Designing a minibinder against acyl carrier protein from Eubacteriales

This site on acyl carrier protein from Eubacteriales mixes exposed hydrophobic side chains with aspartates and glutamates. A binder has to cover the nonpolar surface while leaving the neighbouring carboxylates either in water or paired with a polar partner. The binder here is a helical protein of 79 residues. Every structure and binding outcome described below is a computational prediction, not a measurement.

Target sequence: MIFEKIRDCIMSRTNLSESVVTMQASLRDDLCLDSFDLAELGIELEDVFAVTIPDEDLIAFHTVSDIVTFMKNSTK

Starting binder sequence: SIADLFAAYRNAEDFDEIDDQFDAAREAIEQVENEDARDELLDSLDEIEEGVDAEDDLEEAKAENREDVDDLLTELLRQ

Backbone model:
């Protein structure tokens, strides 16, 4: 599942529990990811999903659900 | 990509890798069409390079200049 893959990537990079990484969680405010964290997460997600995330899409991600929506649109 | 520039800075293991990252950032800035924005970003990069050169310890250089690198690359993303 797309969400579960994204959540697992976030959890592997952080000490956050599964219950904290929700669809509505703010990447910066709730998950405490800074710009460097988000960039590295983006690079990992490109590899995991075999997609390219353009810079303009990366800058637009605010919540986990924004990433899920991008991946749904990018992977058929 | 700008994400690669963030990652290269954070993951650099010596000053040569930082210099390589700054070269890549400069190349990206040179592609910015708005001349005033481009000049401002180049000035900011020059200042960051001076700040990194002022430190002998790699991890201290990275930590001291991290916020300025964040600001530079974030503004570059918006161009």
């Amino acid at each position: 599942m797309i969400f579960e893959k994204i959540r697992d990537c976030i959890m592997s990079r952080t000490n956050l529990s599964e219950s904290v990484v929700t669809m509505q969680a703010s990447l910066r405010d709730d998950l405490c990811l800074d710009s460097f964290d988000l960039a590295e997460l983006g690079i990992e997600l490109e590899d995991v999903f075999a997609v390219t995330i353009p810079d303009e899409d990366l800058i637009a991600f605010h919540t986990v659900s924004d990433i899920v929506t991008f991946m749904k649109n990018s992977t058929k | 990509s700008i994400a690669d520039l963030f990652a290269a800075y954070r993951n650099a293991e010596d000053f040569d890798e930082i210099d390589d990252q700054f070269d890549a950032a400069r190349e990206a800035i040179e592609q910015v069409e708005n001349e005033d924005a481009r000049d401002e970003l180049l000035d900011s990069l020059d200042e960051i390079e001076e700040g990194v050169d002022a430190e002998d310890d790699l991890e201290e250089a990275k930590a001291e200049n991290r916020e300025d690198v964040d600001d530079l690359l974030t503004e570059l993303l918006r161009q």

The starting binder meets the target with helices 1 and 4. Its Phe6, Tyr9, Arg10, Arg66, Val69 and Asp70 surround target Phe36. Binder Arg10 forms salt bridges with target Asp37 and Glu40, and binder Arg66 with target Asp34, while binder Asn11 and Asp70 hydrogen-bond to target Glu40 and Ser35, respectively. Further along, binder Ala3 rests on target Ala39 and Ile43, and binder Ile2 and Leu77 meet target Asp55.

Each candidate is made from the best design so far and compared with it. Its replacements, all in the binder, are carried forward only if the prediction improves.

1. The pair p.Ser1Thr and p.Ala7Ile is expected to reduce affinity. Beforehand, binder Ser1 only grazes target Asp55, and Ala7 in helix 1 lies at the edge of contact with target Glu40 and Ile43. The candidate has no reliable placement on the target, so its new contacts are unknown. Isoleucine may be too bulky here, but its effect cannot be separated from that of the threonine.

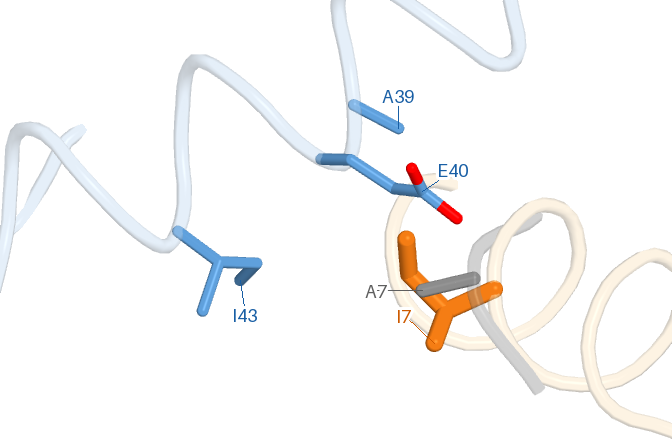
The replacement p.Ala7Ile, with the old side chain in gray, the new one in orange, and target Ala39, Glu40 and Ile43 in blue. The close-ups each come from a single predicted structure, whose polar contacts are dashed; the description keeps to bonds found in a majority of the models.

2. Combining p.Ser44Ala and p.Glu55Ile is expected to reduce affinity greatly. Neither binder Ser44, in helix 3, nor binder Glu55, in a loop, has a steady contact with the target, yet the modelled complex becomes uncertain. The contacts do not explain this. One possibility is that isoleucine in place of a charged loop residue unsettles the binder's own fold.

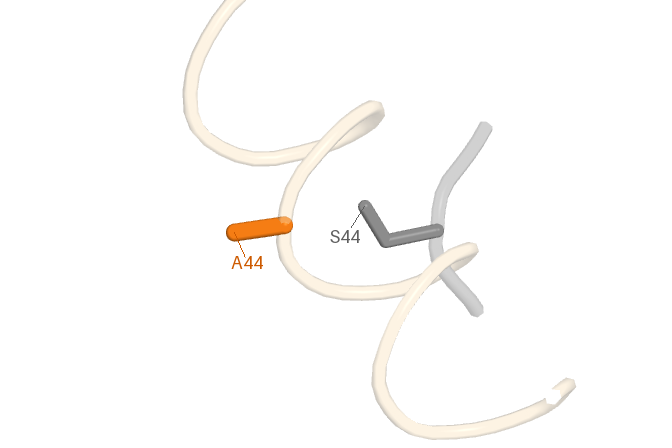
The replacement p.Ser44Ala, overlaid on the earlier design's pose, with no target residue near enough to draw.

3. On its own, p.Asp4Asn is expected to reduce affinity. Binder Asp4 only brushes target Ile43, and the asparagine version cannot be placed with confidence. The two side chains are similar in size, which points to the lost charge. An aspartate in the first turn of a helix often stabilizes it, so Asp4 may help to hold the start of helix 1 in shape.

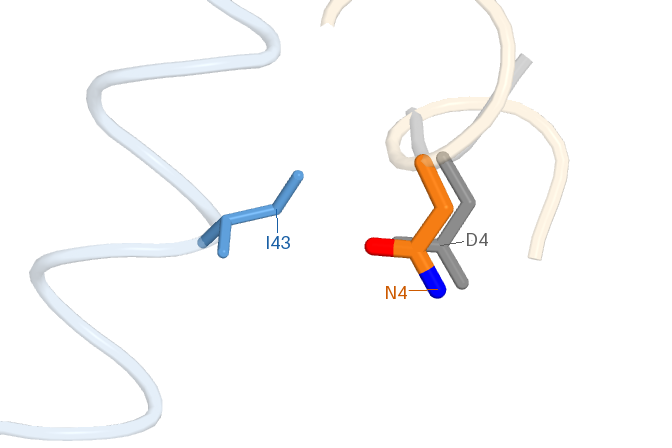
The replacement p.Asp4Asn beside target Ile43.

4. With p.Arg66His and p.Thr74Met, both in helix 4, predicted affinity is essentially unchanged, and neither is kept. Histidine preserves the packing against target Phe36 but gives up the salt bridge to target Asp34. Methionine, like the threonine before it, skims target Ser35, and it also just reaches target Arg28. Elsewhere, binder Ala3 gains a backbone hydrogen bond to target Asp55. Either the salt bridge is dispensable or the other changes offset its loss.

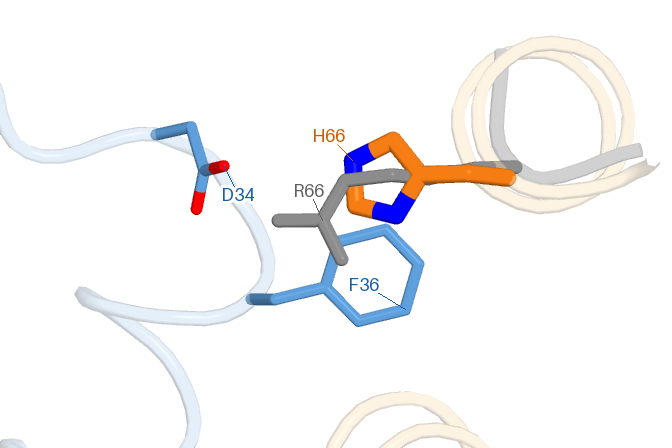
The replacement p.Arg66His with target Asp34 and Phe36.

5. A candidate carrying p.Ala3Glu and p.Arg66Lys is expected to reduce affinity sharply. Binder Ala3 fits against target Ala39 and Ile43, while binder Arg66 engages target Asp34 and Phe36. No dependable arrangement emerges after the change. Lysine keeps the positive charge, so glutamate is the likelier cause, as it would bring a larger, negative side chain into a nonpolar spot on an acidic protein. Neither replacement is tested alone, however.

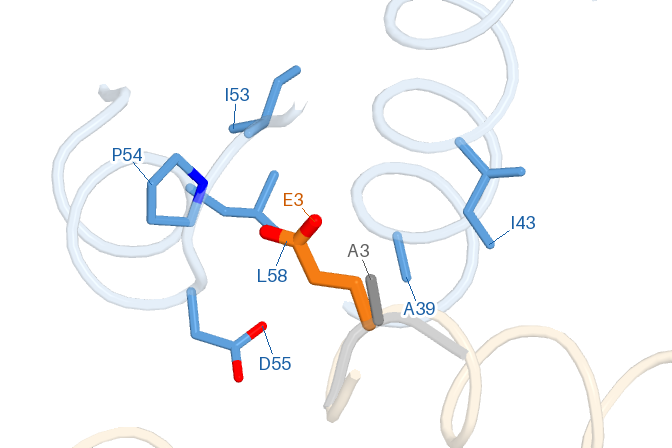
The replacement p.Ala3Glu, overlaid on the earlier design's pose, with target Ala39, Ile43, Ile53, Pro54, Asp55 and Leu58.

6. Together, p.Ile2Leu and p.Arg66Gln are expected to reduce affinity by a wide margin. Binder Ile2 lies against target Asp55 and hydrogen-bonds to it through the backbone. Leucine changes the branching there, and glutamine cannot reproduce the salt bridge from binder Arg66 to target Asp34. The new complex is too uncertain to inspect. Since candidate 4 tolerates losing that bridge, charge at position 66 is probably not the whole explanation.

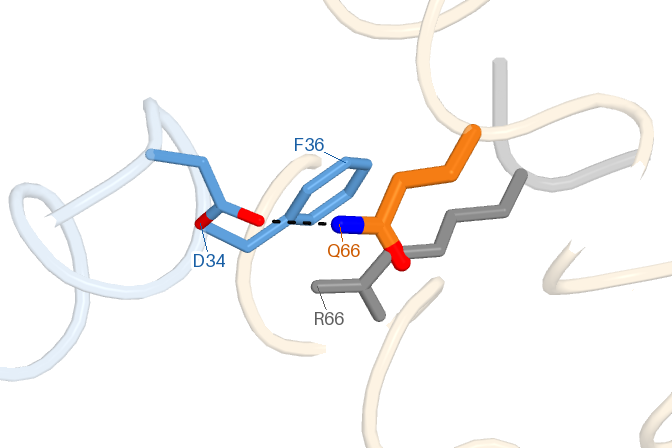
The replacement p.Arg66Gln with target Asp34 and Phe36.

7. The single replacement p.Asp70Leu is expected to reduce affinity greatly. Asp70, in binder helix 4, hydrogen-bonds to target Ser35 and touches target Phe36. With leucine, the binder finds no well-defined position. Leucine might suit the aromatic ring, but its side chain offers the serine no partner, which suggests that the polar contact is worth more here than added hydrophobic surface.

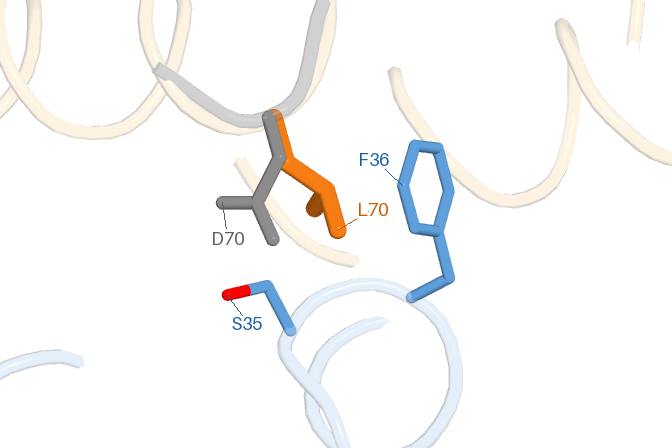
The replacement p.Asp70Leu, overlaid on the earlier design's pose, with target Ser35 and Phe36.

8. The single replacement p.Leu77Ile is expected to enhance affinity greatly, and this candidate becomes the best design so far. Near the end of helix 4, leucine packs against target Asp55 and Ile59. Isoleucine keeps those contacts and adds target Glu56. Binder Ala3 also gains a backbone hydrogen bond to target Asp55, while binder Asp70 loses its packing against target Phe36. The two side chains are isomers, so the benefit probably comes from shape, with a branch nearer the backbone fitting this target helix more closely.

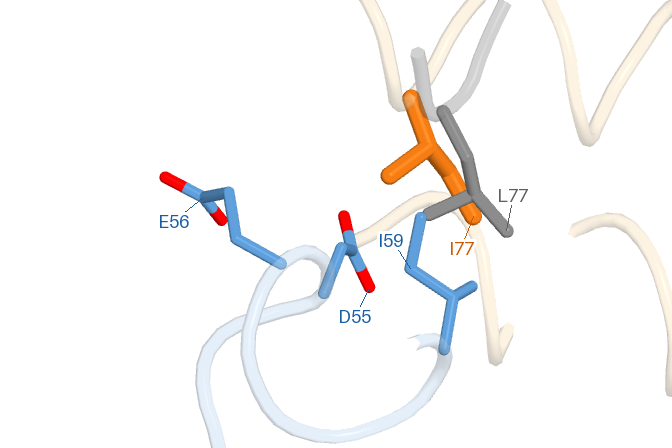
The replacement p.Leu77Ile with target Asp55, Glu56 and Ile59.

9. Introducing p.Arg10Lys with p.Asp70Val is expected to reduce affinity severely. Although close to the like charge of target Arg13, binder Arg10 forms a salt bridge with target Asp37 and lies against target Phe36 and Glu40. Lysine retains the charge but lacks the broad, flat guanidinium group, and valine cannot make the hydrogen bond from binder position 70 to target Ser35. Either loss could account for the absence of a credible bound structure.

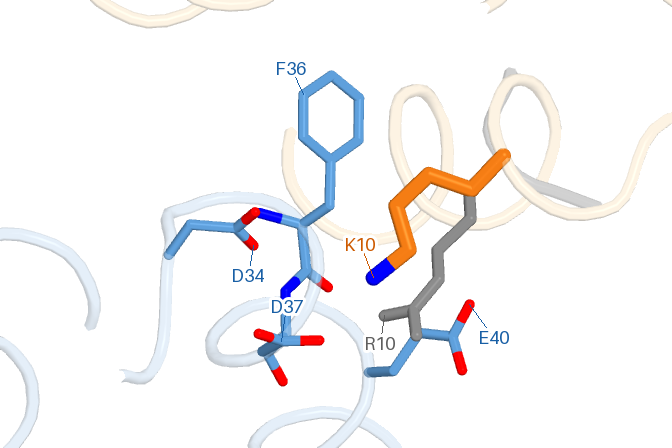
The replacement p.Arg10Lys, overlaid on the earlier design's pose, with target Phe36, Asp34, Asp37 and Glu40.

10. At the binder's N-terminus, p.Ser1Trp is expected to reduce affinity sharply. Serine has only a glancing contact with target Asp55, and the tryptophan candidate cannot be positioned reliably. So slight a contact does not explain so large an effect. The indole may crowd the neighbouring interface, or serine may be useful as a cap for helix 1.

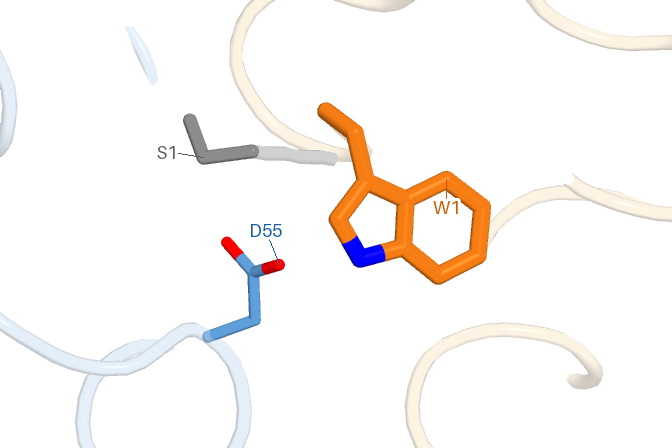
The replacement p.Ser1Trp, overlaid on the earlier design's pose, with target Asp55.

11. The pair p.Ile2Lys and p.Asp70Leu is expected to reduce affinity greatly. The original residues contact target Asp55 and Ser35, respectively, and the prediction gives no trustworthy contacts for their successors. Lysine looks like a natural partner for an aspartate, but it does not rescue a leucine that is already damaging in candidate 7. Its own effect remains unknown.

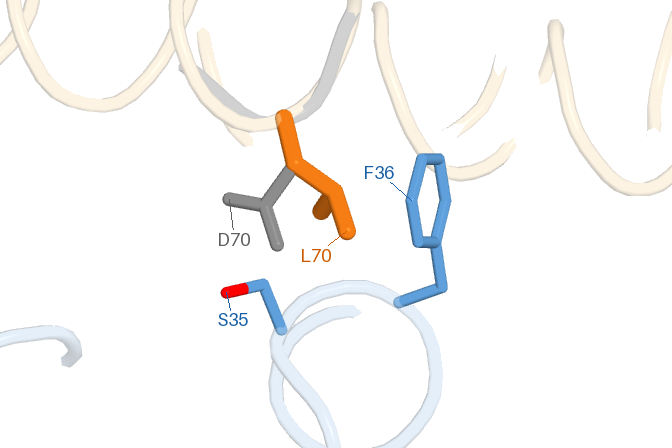
The replacement p.Asp70Leu near target Ser35 and Phe36, overlaid on the earlier design's pose.

12. In helix 1, p.Phe6Tyr and p.Ala7Val together are expected to enhance affinity, and both join Ile77 in the best design so far. Tyrosine covers target Ser35, Phe36 and Ala39 just as phenylalanine does. Where alanine scarcely reaches target Glu40 and Ile43, valine packs against both and against target Ala39. The hydrogen bond from binder Asn11 to target Glu40 is lost. Valine appears to fill a small gap, although the tyrosine may share in the gain.

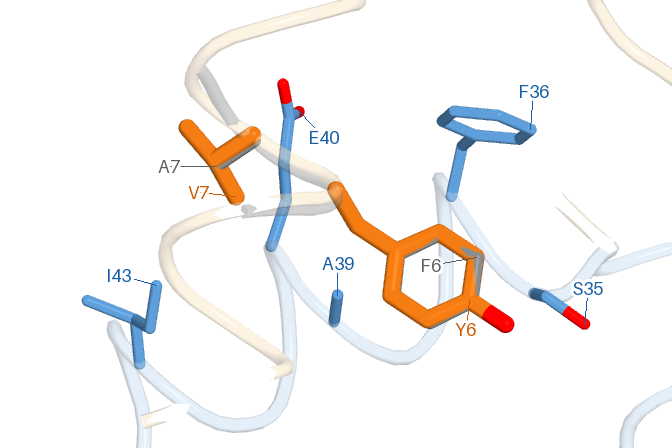
The replacements p.Phe6Tyr and p.Ala7Val with target Ser35, Phe36, Ala39, Glu40 and Ile43.

13. The charge reversal p.Glu47Arg is expected to leave affinity about the same and is not carried forward. Neither side chain at this helix 3 position has a lasting contact with the target. Making the binder less negative at this distance from the interface seems to do little, even against an acidic partner.

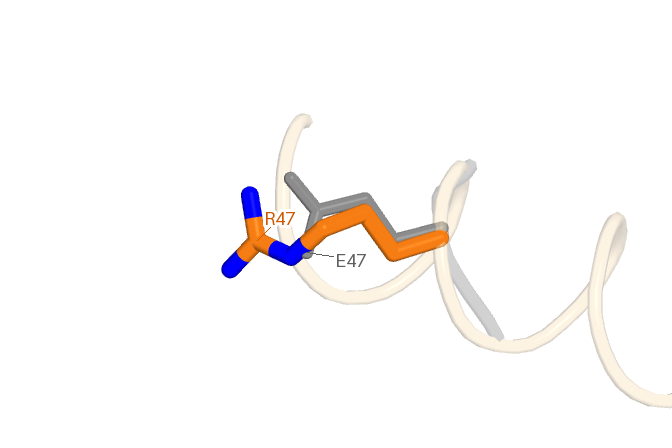
The replacement p.Glu47Arg, with no target residue near enough to draw.

14. The reversion p.Ile77Leu is expected to reduce affinity. Leucine still meets target Asp55 and Ile59, but the contact with target Glu56 disappears. This mirrors candidate 8 in a binder that now has Tyr6 and Val7, and it supports the inference that isoleucine's advantage lies in its fit against target Glu56.

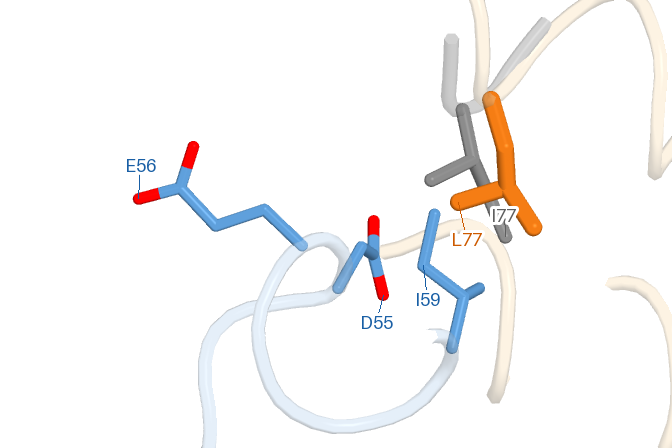
The replacement p.Ile77Leu with target Asp55, Glu56 and Ile59.

15. Pairing p.Ile2Arg with p.Val69Ile is expected to reduce affinity severely. Binder Ile2 sits against target Asp55 and binder Val69 against target Phe36, but the altered binder has no convincing placement. An extra carbon at position 69 could crowd the ring, or a long, flexible arginine could pack less well than isoleucine. The result cannot distinguish these explanations.

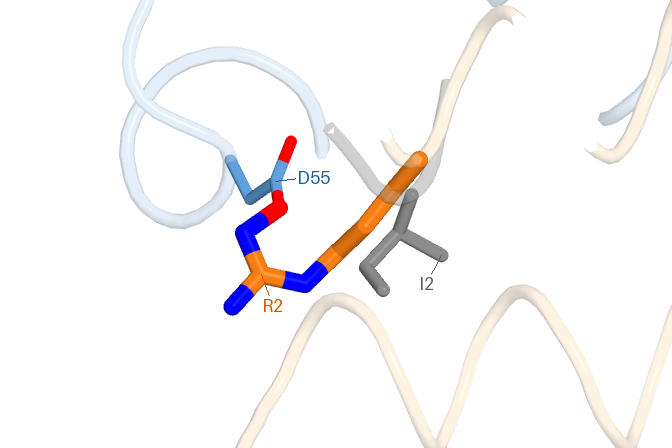
The replacement p.Ile2Arg beside target Asp55.

16. A candidate with p.Arg10His and p.Asp70Thr is expected to reduce affinity greatly. In the best design so far, Arg10 forms salt bridges with target Asp37 and Glu40, hydrogen-bonds to the backbone of target Phe36, and packs against all of them. Histidine is shorter and mostly neutral, so it is unlikely to do the same. Threonine can hydrogen-bond, but may not reach target Ser35 as aspartate does. Both explanations are tentative because the new complex is poorly defined.

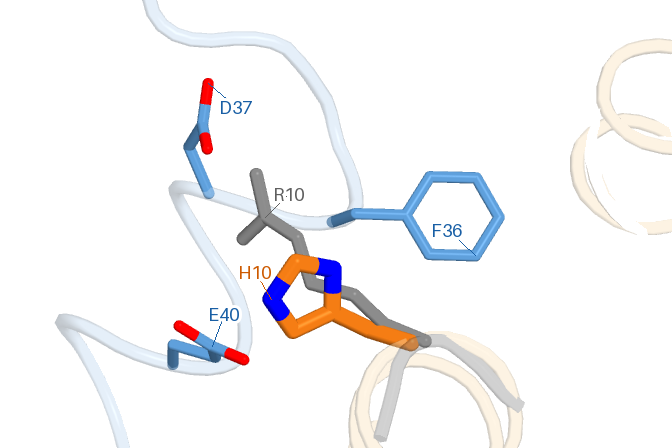
The replacement p.Arg10His, overlaid on the earlier design's pose, with target Phe36, Asp37 and Glu40.

17. The double reversion p.Tyr6Phe and p.Ile77Leu is expected to reduce affinity sharply. Phenylalanine keeps the contacts with target Ser35, Phe36 and Ala39, while leucine again loses target Glu56. In addition, binder Ala3 loses its backbone hydrogen bond to target Asp55, and binder Arg10 no longer packs against target Asp37. The decline exceeds that for p.Ile77Leu alone, suggesting that the tyrosine hydroxyl contributes, perhaps by influencing how helix 1 sits.

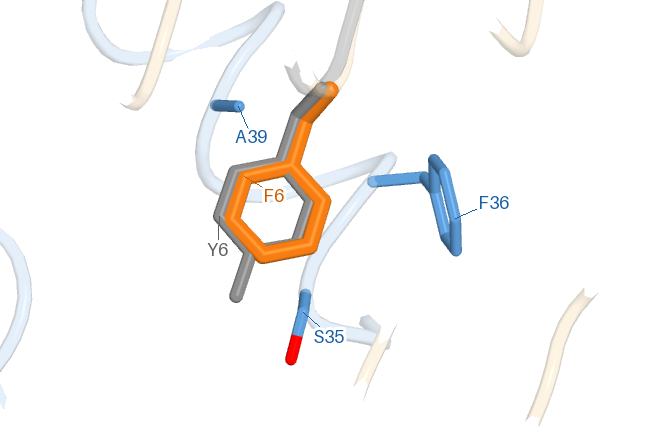
The replacement p.Tyr6Phe with target Ser35, Phe36 and Ala39.

18. Together, p.Asp4Ala and p.Tyr9Phe are expected to reduce affinity by a wide margin. Binder position 4 still brushes target Ile43, and the ring at position 9 still rests on target Phe36, so the contacts offer no explanation. Losing the charge of Asp4 is also unfavorable in candidate 3, but the missing hydroxyl of Tyr9 could matter as well.

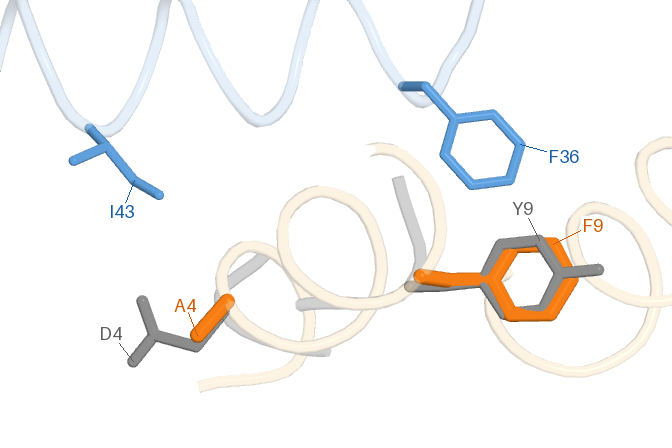
The replacements p.Tyr9Phe and p.Asp4Ala with target Phe36 and Ile43.

19. Combining p.Gln21Val and p.Arg78Leu is expected to enhance affinity, and both are kept. Position 21, in binder helix 2, has no steady contact with the target before or after. Arg78 has none either, but leucine at this end of helix 4 packs against target Ile59, alongside binder Ile77. Wider hydrophobic coverage is the simplest explanation, though an indirect contribution from Val21 cannot be excluded.

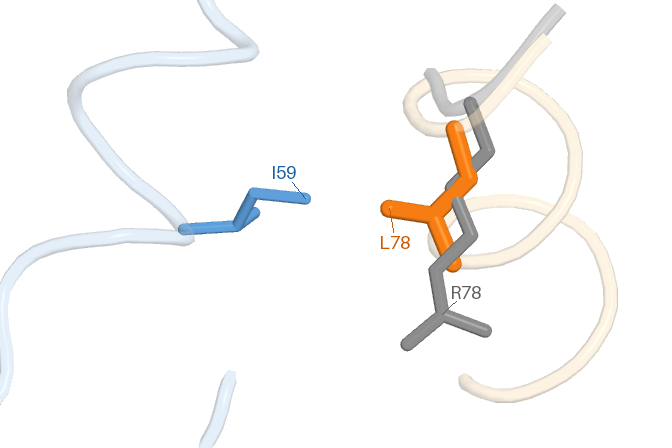
The replacement p.Arg78Leu beside target Ile59.

Candidate 19 is the best design overall. It carries p.Phe6Tyr, p.Ala7Val, p.Gln21Val, p.Leu77Ile and p.Arg78Leu, which together are expected to enhance affinity greatly over the starting binder, and its interface is predicted with confidence.

Final binder sequence: SIADLYVAYRNAEDFDEIDDVFDAAREAIEQVENEDARDELLDSLDEIEEGVDAEDDLEEAKAENREDVDDLLTELILQ

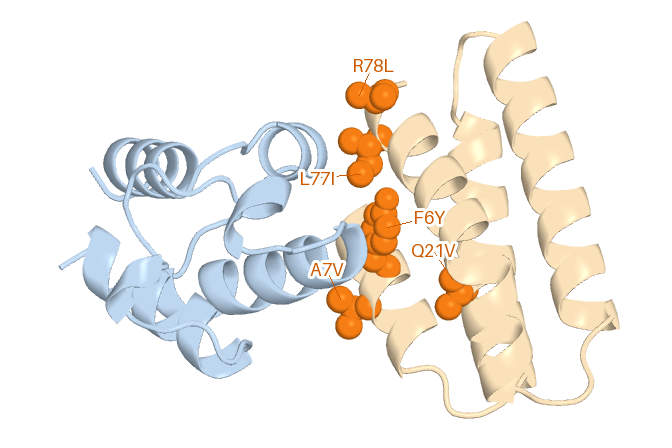
The whole final complex, with the target in pale blue, the binder in pale orange, and side chains that differ from the start as orange spheres.

The predictions favor a binder that encloses target Phe36 and supplies polar partners around it. Binder Tyr6 and Tyr9 provide aromatic surface, joined by Val69 and the side chains of Arg10 and Arg66. In the final model, binder Arg10 forms salt bridges with target Asp34, Asp37 and Glu40, which argues for a long, positive side chain there. Binder position 70 favors aspartate as a partner for target Ser35. The salt bridge from binder Arg66 appears less essential, since histidine is tolerated in one pairing.

Along the rest of the site, the predictions favor closely fitting aliphatic side chains. Binder Ala3 and Val7 cover target Ala39 and Ile43, while binder Ile77 and Leu78 cover target Ile59. The preference for isoleucine over leucine at position 77 is the best supported, being tested alone in both directions. Target Asp55 takes hydrogen bonds from the backbone of binder Ile2 and Ala3.

The predictions disfavor tryptophan at binder position 1, loss of aspartate at position 4, and leucine at position 70. Candidates that put charge at positions 2 or 3, or replace Arg10, also fare poorly, although each carries a second replacement that may be responsible.